The starting design was a 63-residue helical minibinder directed against a bacterial nucleotidyltransferase.

Target sequence: MLYLTPLERALNRLKEGWTRYLAHPDDEQLRDGLIQRFEFTYELSHKTLKRFLEANSASPEEYDRMGFPDMIRSANEAGLLKSAWPQWSVFRKMRNLTSHTYNEATAKQVVATIPDFTAEAEFLLATLKERIA

Starting binder sequence: MTEEERREAEREILDFLDWWFGDGEDDDEDHDDWMARLFRVLFGDRRWRFYFRLRREWRRRNQ

In silico complex, binder last:
Amino acid sequence: MLYLTPLERALNRLKEGWTRYLAHPDDEQLRDGLIQRFEFTYELSHKTLKRFLEANSASPEEYDRMGFPDMIRSANEAGLLKSAWPQWSVFRKMRNLTSHTYNEATAKQVVATIPDFTAEAEFLLATLKERIA
Amino acid sequence: MTEEERREAEREILDFLDWWFGDGEDDDEDHDDWMARLFRVLFGDRRWRFYFRLRREWRRRNQ
């Protein structure tokens, strides 16, 4: 059975963090927490997606060796993702920047991506719930 | 916290760890702090209280 609890909880925490951030956009602690929740939700989206694709593949071992762009293309073709690789490459870049958000300009770049990423994670979670219902 | 609530919290921790490592991902101690923060955000402070003990027990059983 596909385990969606981590992704669902992470997505809820990300939305909570966004709402609090919007109320206090100059609060660096809220911003840092929001960025951490983006990082977590991204990693859980990736891991959950990979687990689903492996479970529904005749050759699960190929997903262990598959590069991220190919995995995103496969998932998009399966109807699991709202966006294709170009948008997901931006999410990946922003995820990689999360270890550098001590820099305010970098932090603002990451935060600006969060609404689009949240919509993608919502779509993924909803679609996976439908597929296992 | 009741005994049943504690057992449920402990089961949730073990279910998360089984899931996280279930595809053969390496158990790398360099990421222990990151995973602990992740778990705390997902499941809250109440369940967090038991995390490190159960993480050690899980590692022992899976080595």

All structures and effects on binding described here were computed rather than measured.

The binder rested on a largely helical target surface through its first two helices and the loop between them. On helix 1, Trp19 lay against target Tyr3, Pro6, Leu44 and Lys47, while Trp20 formed backbone hydrogen bonds with target Lys47 and Arg51. In the loop, Asp23 made salt bridges to both of these basic residues, and Glu25 to Lys47. On helix 2, Trp34, Leu38 and Val41 gathered around target Phe40, while Leu42 and Phe43 covered the region around target Arg9. Each variant was made from, and compared with, the best design so far, termed the incumbent.

## Variant 1

Trp20Met and Trp34Phe replaced two binder tryptophans. Trp20 had contacted target Lys47 and Arg51, and Trp34 had lain against Glu39, Phe40 and Glu43, hydrogen bonding to Glu39. The pair was predicted to improve binding and became the incumbent. Met20 kept the Lys47 contacts and Phe34 kept all three neighbours, although each lost a hydrogen bond. Binder Phe16 also reached target Pro6. Smaller nonpolar side chains may have fitted more easily, but neither mutation was tested alone.

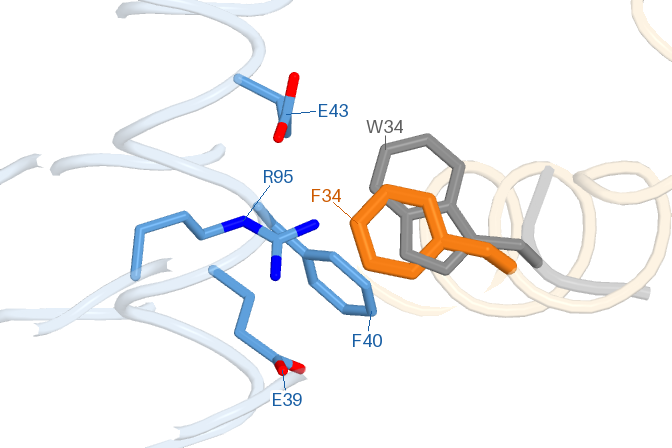
Trp34Phe, with the old side chain in gray, the new one in orange, and target Glu39, Phe40, Glu43 and Arg95 in blue. Only one of the repeated predictions is pictured each time, with dashes for its possible hydrogen bonds; the description keeps to bonds found in a majority of the models.

## Variant 2

Val41Phe enlarged a helix 2 residue that had touched target Arg13 and Phe40. The variant ranked lower. The ring added contacts with target Ala10 and Arg37, while binder Leu42 lost Ala10. In this setting, the extra bulk may have displaced neighbouring packing.

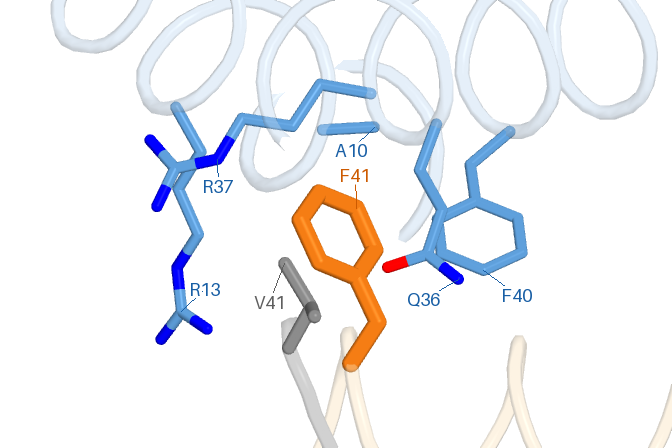
Val41Phe beside target Ala10, Arg13, Gln36, Arg37 and Phe40.

## Variant 3

Leu38Ile moved the branch point of a side chain that rested on target Phe40 and Leu44. It was predicted to impair binding severely. Ile38 retained only Phe40, and losses elsewhere included the salt bridge from binder Asp26 to target Lys47. Branching nearer the backbone apparently left Leu44 out of reach in this design.

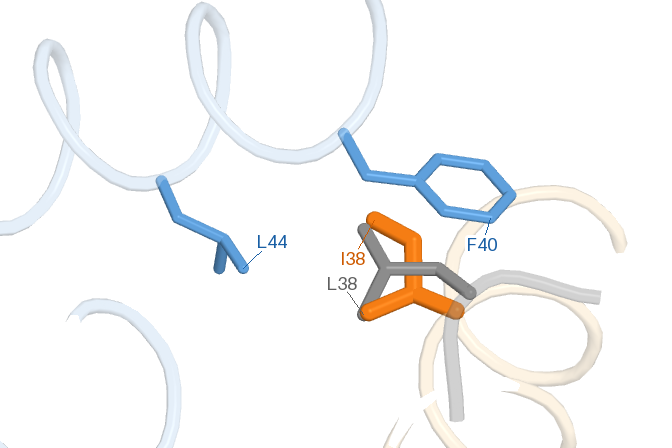
Leu38Ile with target Phe40 and Leu44.

## Variant 4

Glu12Leu, Trp19Leu and Leu38Ile were combined. Glu12 had grazed target Tyr3 and Arg9; Trp19 had spanned Tyr3, Pro6, Leu44, Lys47, Thr48 and Arg51; and Leu38 had met Phe40 and Leu44. The ranking was essentially unchanged, and the incumbent stayed. Leu12 only brushed Tyr3, and Leu19 covered a smaller patch, but Ile38 now reached both Phe40 and Leu44. The helix 1 mutations evidently offset the cost of isoleucine, perhaps because removing the tryptophan let the binder settle differently.

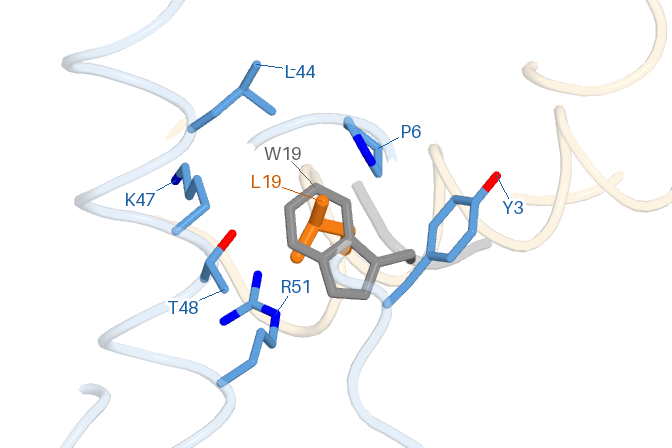
Trp19Leu among target Tyr3, Pro6, Leu44, Lys47, Thr48 and Arg51.

## Variant 5

Asp15Arg reversed the charge of a helix 1 residue in marginal contact with target Tyr3. This variant ranked higher and was carried forward. Arg15 lay against Tyr3, with no other contacts changing. Its longer side chain probably closed the gap, and a guanidinium group can interact favorably with an aromatic ring.

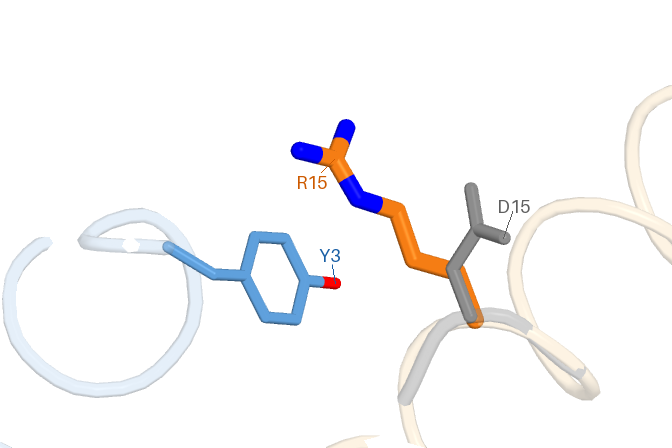
Asp15Arg next to target Tyr3.

## Variant 6

Arg15Tyr, Trp19Ile and Asp23Trp altered, respectively, the contact with target Tyr3, the broad patch around Pro6 and Leu44, and a salt bridge to Arg51. The combination ranked far lower. Tyr15 still met Tyr3, but Ile19 lost Pro6, Leu44 and Thr48, and Trp23 merely skimmed target Asp64. Lost packing and lost charge pairing may both have contributed.

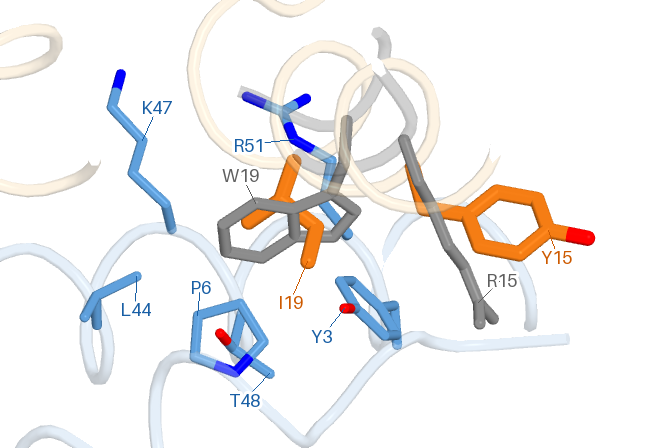
Trp19Ile and Arg15Tyr with target Tyr3, Pro6, Leu44, Lys47, Thr48 and Arg51.

## Variant 7

Two reversions, Arg15Asp and Met20Trp, accompanied Phe43Tyr. Arg15 had contacted target Tyr3, Met20 had met Lys47, and Phe43 had covered Thr5 and Arg9. A large impairment of binding was predicted. Asp15 scarcely reached Tyr3 and Tyr43 lost Thr5, although Trp20 added target Glu43 and Leu44. Giving up Arg15 probably explained part of the decline, but the shares of the other mutations were unresolved.

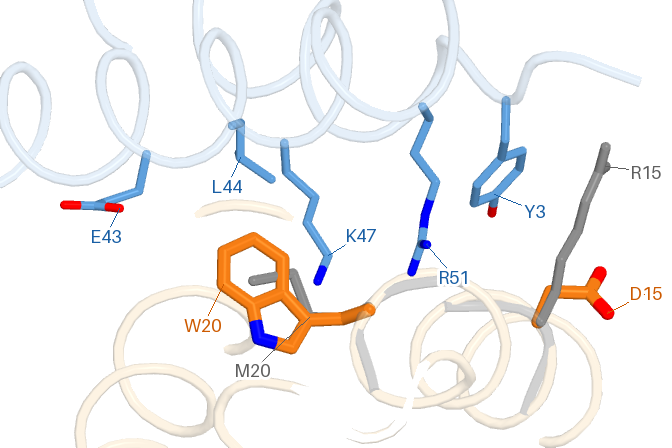
Met20Trp and Arg15Asp with target Tyr3, Glu43, Leu44, Lys47 and Arg51.

## Variant 8

Arg15Tyr, Phe34Ile and Leu38Asp changed the residue on target Tyr3 and two residues on the patch around target Phe40. The variant ranked far below the incumbent, and no reliable bound arrangement emerged. Placing a carboxylate against nonpolar Phe40 and Leu44 was a plausible cause, though there were no contacts to confirm it.

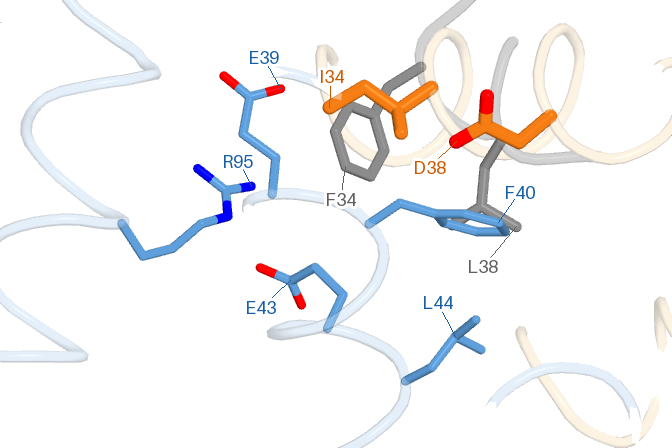
Phe34Ile and Leu38Asp with target Glu39, Phe40, Glu43, Leu44 and Arg95.

## Variant 9

Val41Phe recurred, now with Arg15 present, again replacing the valine against target Arg13 and Phe40. It was predicted to impair binding. Phe41 gained target Ala10 and Arg37 as before, and this time binder Leu42 lost its packing against target Arg9. The ring again seemed to gain surface at its neighbour's expense.

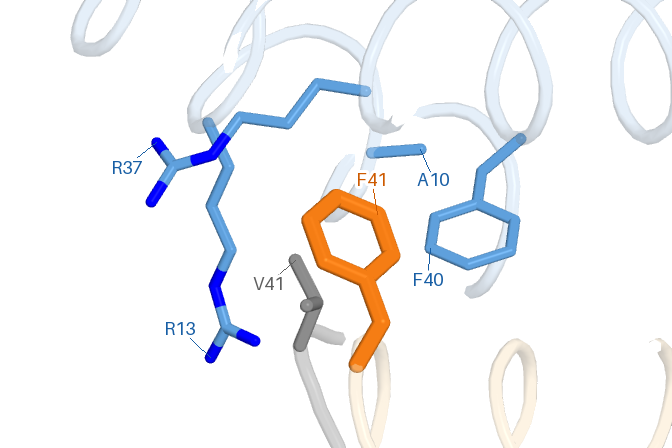
Val41Phe among target Ala10, Arg13, Arg37 and Phe40.

## Variant 10

Arg15Lys, Asp23Glu and Leu38Pro replaced binder residues that had contacted target Tyr3, Arg51, and the Phe40 and Leu44 pair, respectively. The resulting design ranked much lower and could not be placed on the target with confidence. Two of the mutations preserved charge, whereas proline tends to disrupt a helix, making Leu38Pro the likeliest, though unproven, cause.

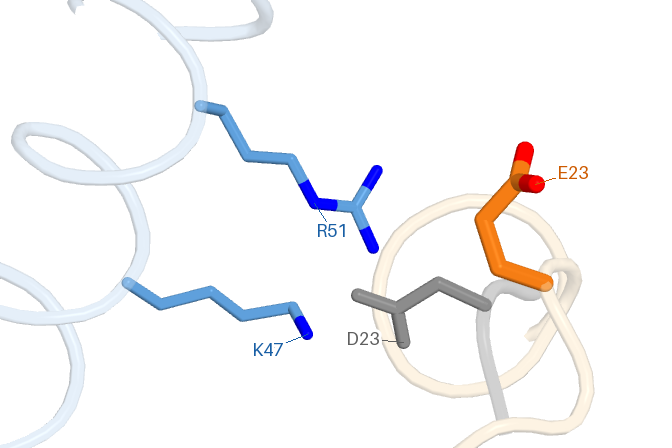
Asp23Glu near target Lys47 and Arg51.

## Variant 11

Glu12Ile was paired with Val41Phe. In the incumbent, Glu12 formed a salt bridge with target Arg9, and Val41 touched Arg13 and Phe40. The pair ranked lower. Ile12 had no persistent target contact, Phe41 added target Arg37, and binder Trp19 exchanged target Pro6 and Leu44 for Leu2. This suggested that large rings at binder positions 19 and 41 were difficult to seat together.

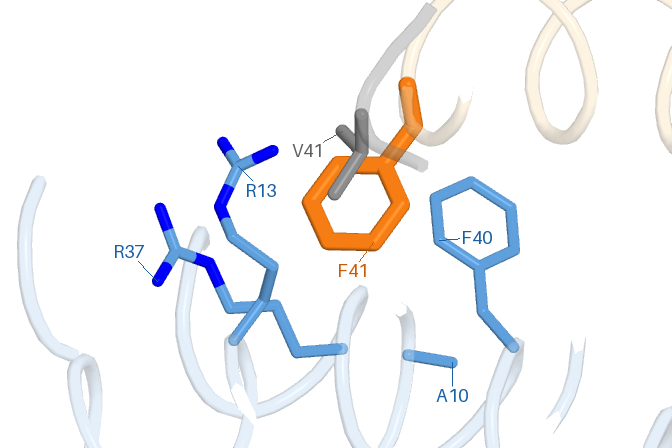
Val41Phe with target Ala10, Arg13, Arg37 and Phe40.

## Variant 12

Trp19Leu shortened the side chain spanning target Tyr3, Pro6, Leu44, Lys47, Thr48 and Arg51, while Asp45Pro altered a helix 3 residue without a stable target partner. Predicted binding was about the same, and neither mutation was retained. Leu19 kept only Pro6 and the backbone hydrogen bond to Arg51. However, binder Met20 reached target Leu44 and binder Phe43 reached Pro6, so other residues may have compensated for the missing ring.

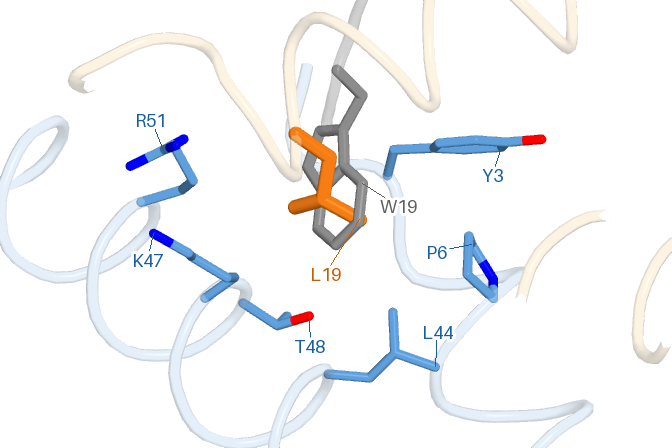
Trp19Leu beside target Tyr3, Pro6, Leu44, Lys47, Thr48 and Arg51.

## Variant 13

Asp23Ala and Leu38Ala truncated the salt-bridge partner of target Arg51 and the leucine on target Phe40 and Leu44. Together they were predicted to impair binding. Ala23 made only glancing contact with Arg51, and Ala38 touched Phe40 alone. Either the missing charge or the reduced nonpolar coverage could have been responsible.

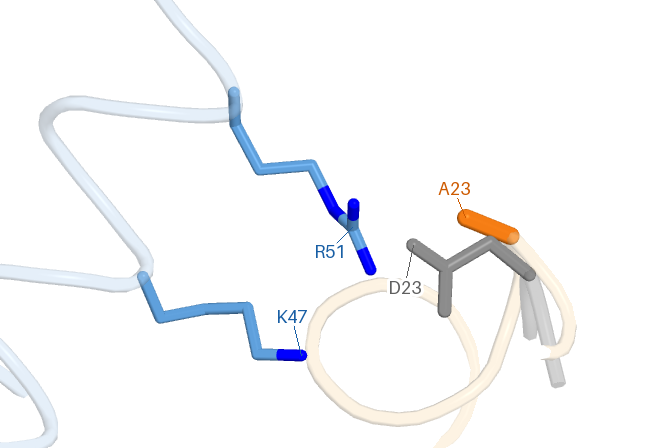
Asp23Ala near target Lys47 and Arg51.

## Variant 14

Leu38Ile, at the contact with target Phe40 and Leu44, was combined with Arg47Ala, at a helix 3 position lacking sustained target contact. This variant ranked below the incumbent. Ala47 remained uninvolved, Ile38 lost Leu44, and binder Trp19 lost target Pro6, Leu44 and Lys47. As in variant 3, isoleucine appeared to fit poorly while Trp19 was present.

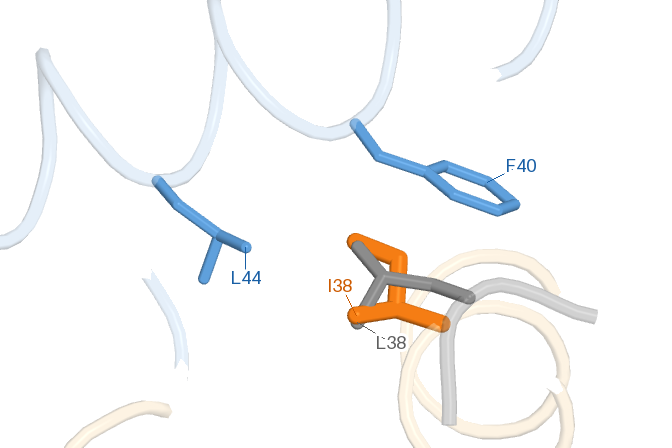
Leu38Ile beside target Phe40 and Leu44.

## Variant 15

Glu12Ile, Trp19Leu and Val41Phe were introduced together. Glu12 had paired with target Arg9, Trp19 had covered the broad patch around Pro6 and Leu44, and Val41 had met Arg13 and Phe40. The combination was predicted to improve binding and became the incumbent.

Ile12 only grazed target Tyr3, Leu19 kept Pro6 and the backbone hydrogen bond to Arg51, and Phe41 lay against target Arg13, Arg37 and Phe40. Binder Met20 and Phe43 picked up target Leu44 and Pro6, respectively. Only Trp19Leu distinguished this design from the lower-ranking variant 11, yet it had brought no net gain in variants 4 and 12. Its benefit thus appeared to depend on context, with the smaller residue perhaps allowing the binder to accommodate Phe41. The contribution of Ile12 was not isolated.

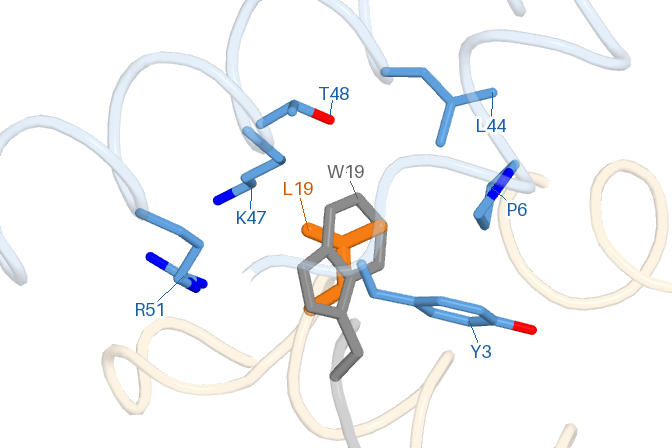
Trp19Leu with target Tyr3, Pro6, Leu44, Lys47, Thr48 and Arg51.

## Variant 16

Glu29Pro changed a helix 2 residue with no lasting target contact, and Leu38Ile again changed the residue on target Phe40 and Leu44. The variant ranked about level with the incumbent and was not adopted. Pro29 stayed off the interface, while Ile38 held both partners and added target Glu43. As in variant 4, tolerance of isoleucine coincided with Leu19 and may have reflected the preserved Leu44 contact.

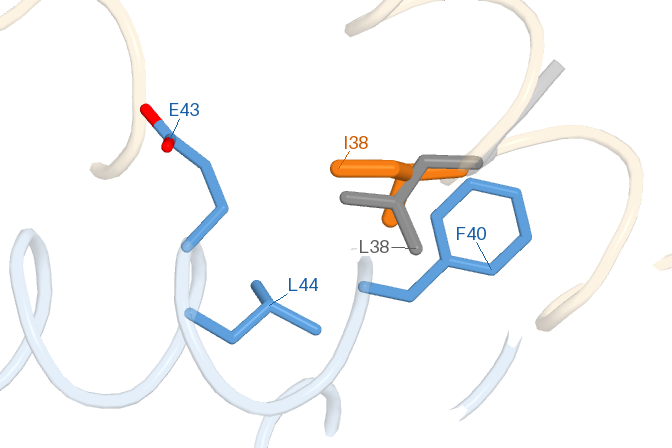
Leu38Ile with target Phe40, Glu43 and Leu44.

## Variant 17

Phe50Leu reduced a helix 3 side chain that made no consistent contact with the target. It was predicted to impair binding. Leu50 made none either, although binder Phe43 lost target Pro6. The contacts offered no clear explanation, and an indirect effect through the binder's own packing was possible.

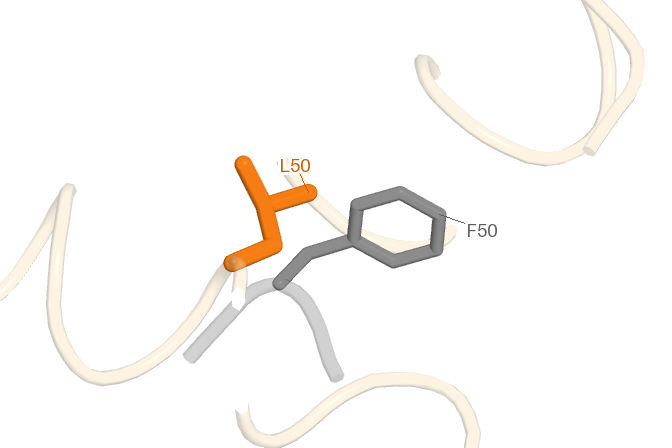
Phe50Leu, with no target residue near enough to be drawn.

## Variant 18

Ile13Leu, at a helix 1 position without a regular target partner, accompanied Leu38Ile at target Phe40 and Leu44. No appreciable change in binding was predicted, and the incumbent was kept. Leu13 found no partner, whereas Ile38 contacted target Phe40, Glu43 and Leu44. This supported the inference that either isomer could serve at position 38 in this background.

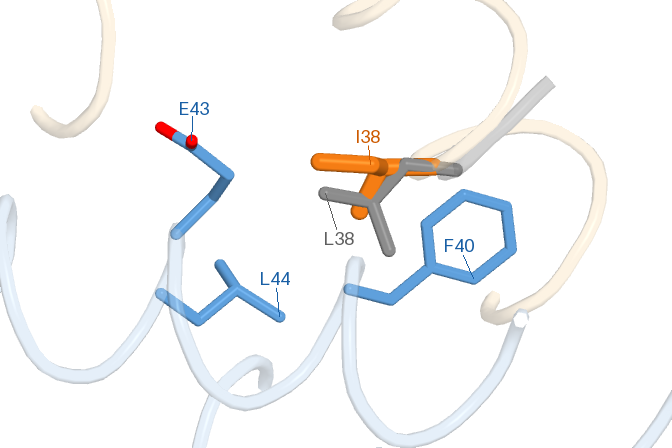
Leu38Ile among target Phe40, Glu43 and Leu44.

## Final design and target preferences

Variant 15 was the best design overall. It ranked far higher than the start, and its interface was predicted with confidence. It carried Glu12Ile, Asp15Arg, Trp19Leu, Trp20Met, Trp34Phe and Val41Phe.

Final binder sequence: MTEEERREAERIILRFLDLMFGDGEDDDEDHDDFMARLFRFLFGDRRWRFYFRLRREWRRRNQ

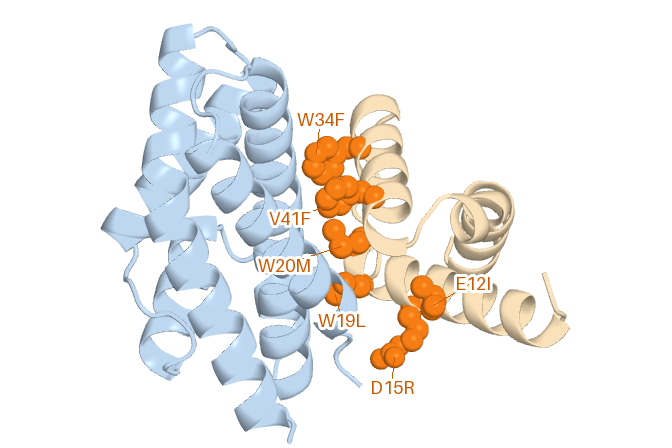
The final complex, with the target in pale blue, the binder in pale orange, and side chains differing from the start as orange spheres.

The predictions favored a nonpolar face on binder helix 2, with Phe34, Leu38 and Phe41 around target Phe40, and Leu42 and Phe43 over target Pro6 and Arg9. Position 38 did best with an aliphatic side chain that also reached target Leu44. On helix 1, they favored Arg15 against target Tyr3, the only gain traced to a lone mutation, together with medium-sized nonpolar residues: Leu19 on target Pro6, and Met20 on Leu44 and Lys47. The acidic binder loop complemented a basic patch, with Asp23 pairing with target Lys50 and Arg51 and Glu25 with Lys50, although its value was never tested separately.

The predictions disfavored Phe41 or Ile38 while Trp19 remained, and leucine in place of binder Phe50 despite that residue's lack of direct contact. Designs with aspartate, proline or alanine at position 38, or without Asp23, also ranked lower, always in combination with other mutations. Overall, the target appeared to favor side chains whose sizes suited one another across the two helices over the largest side chain at each position.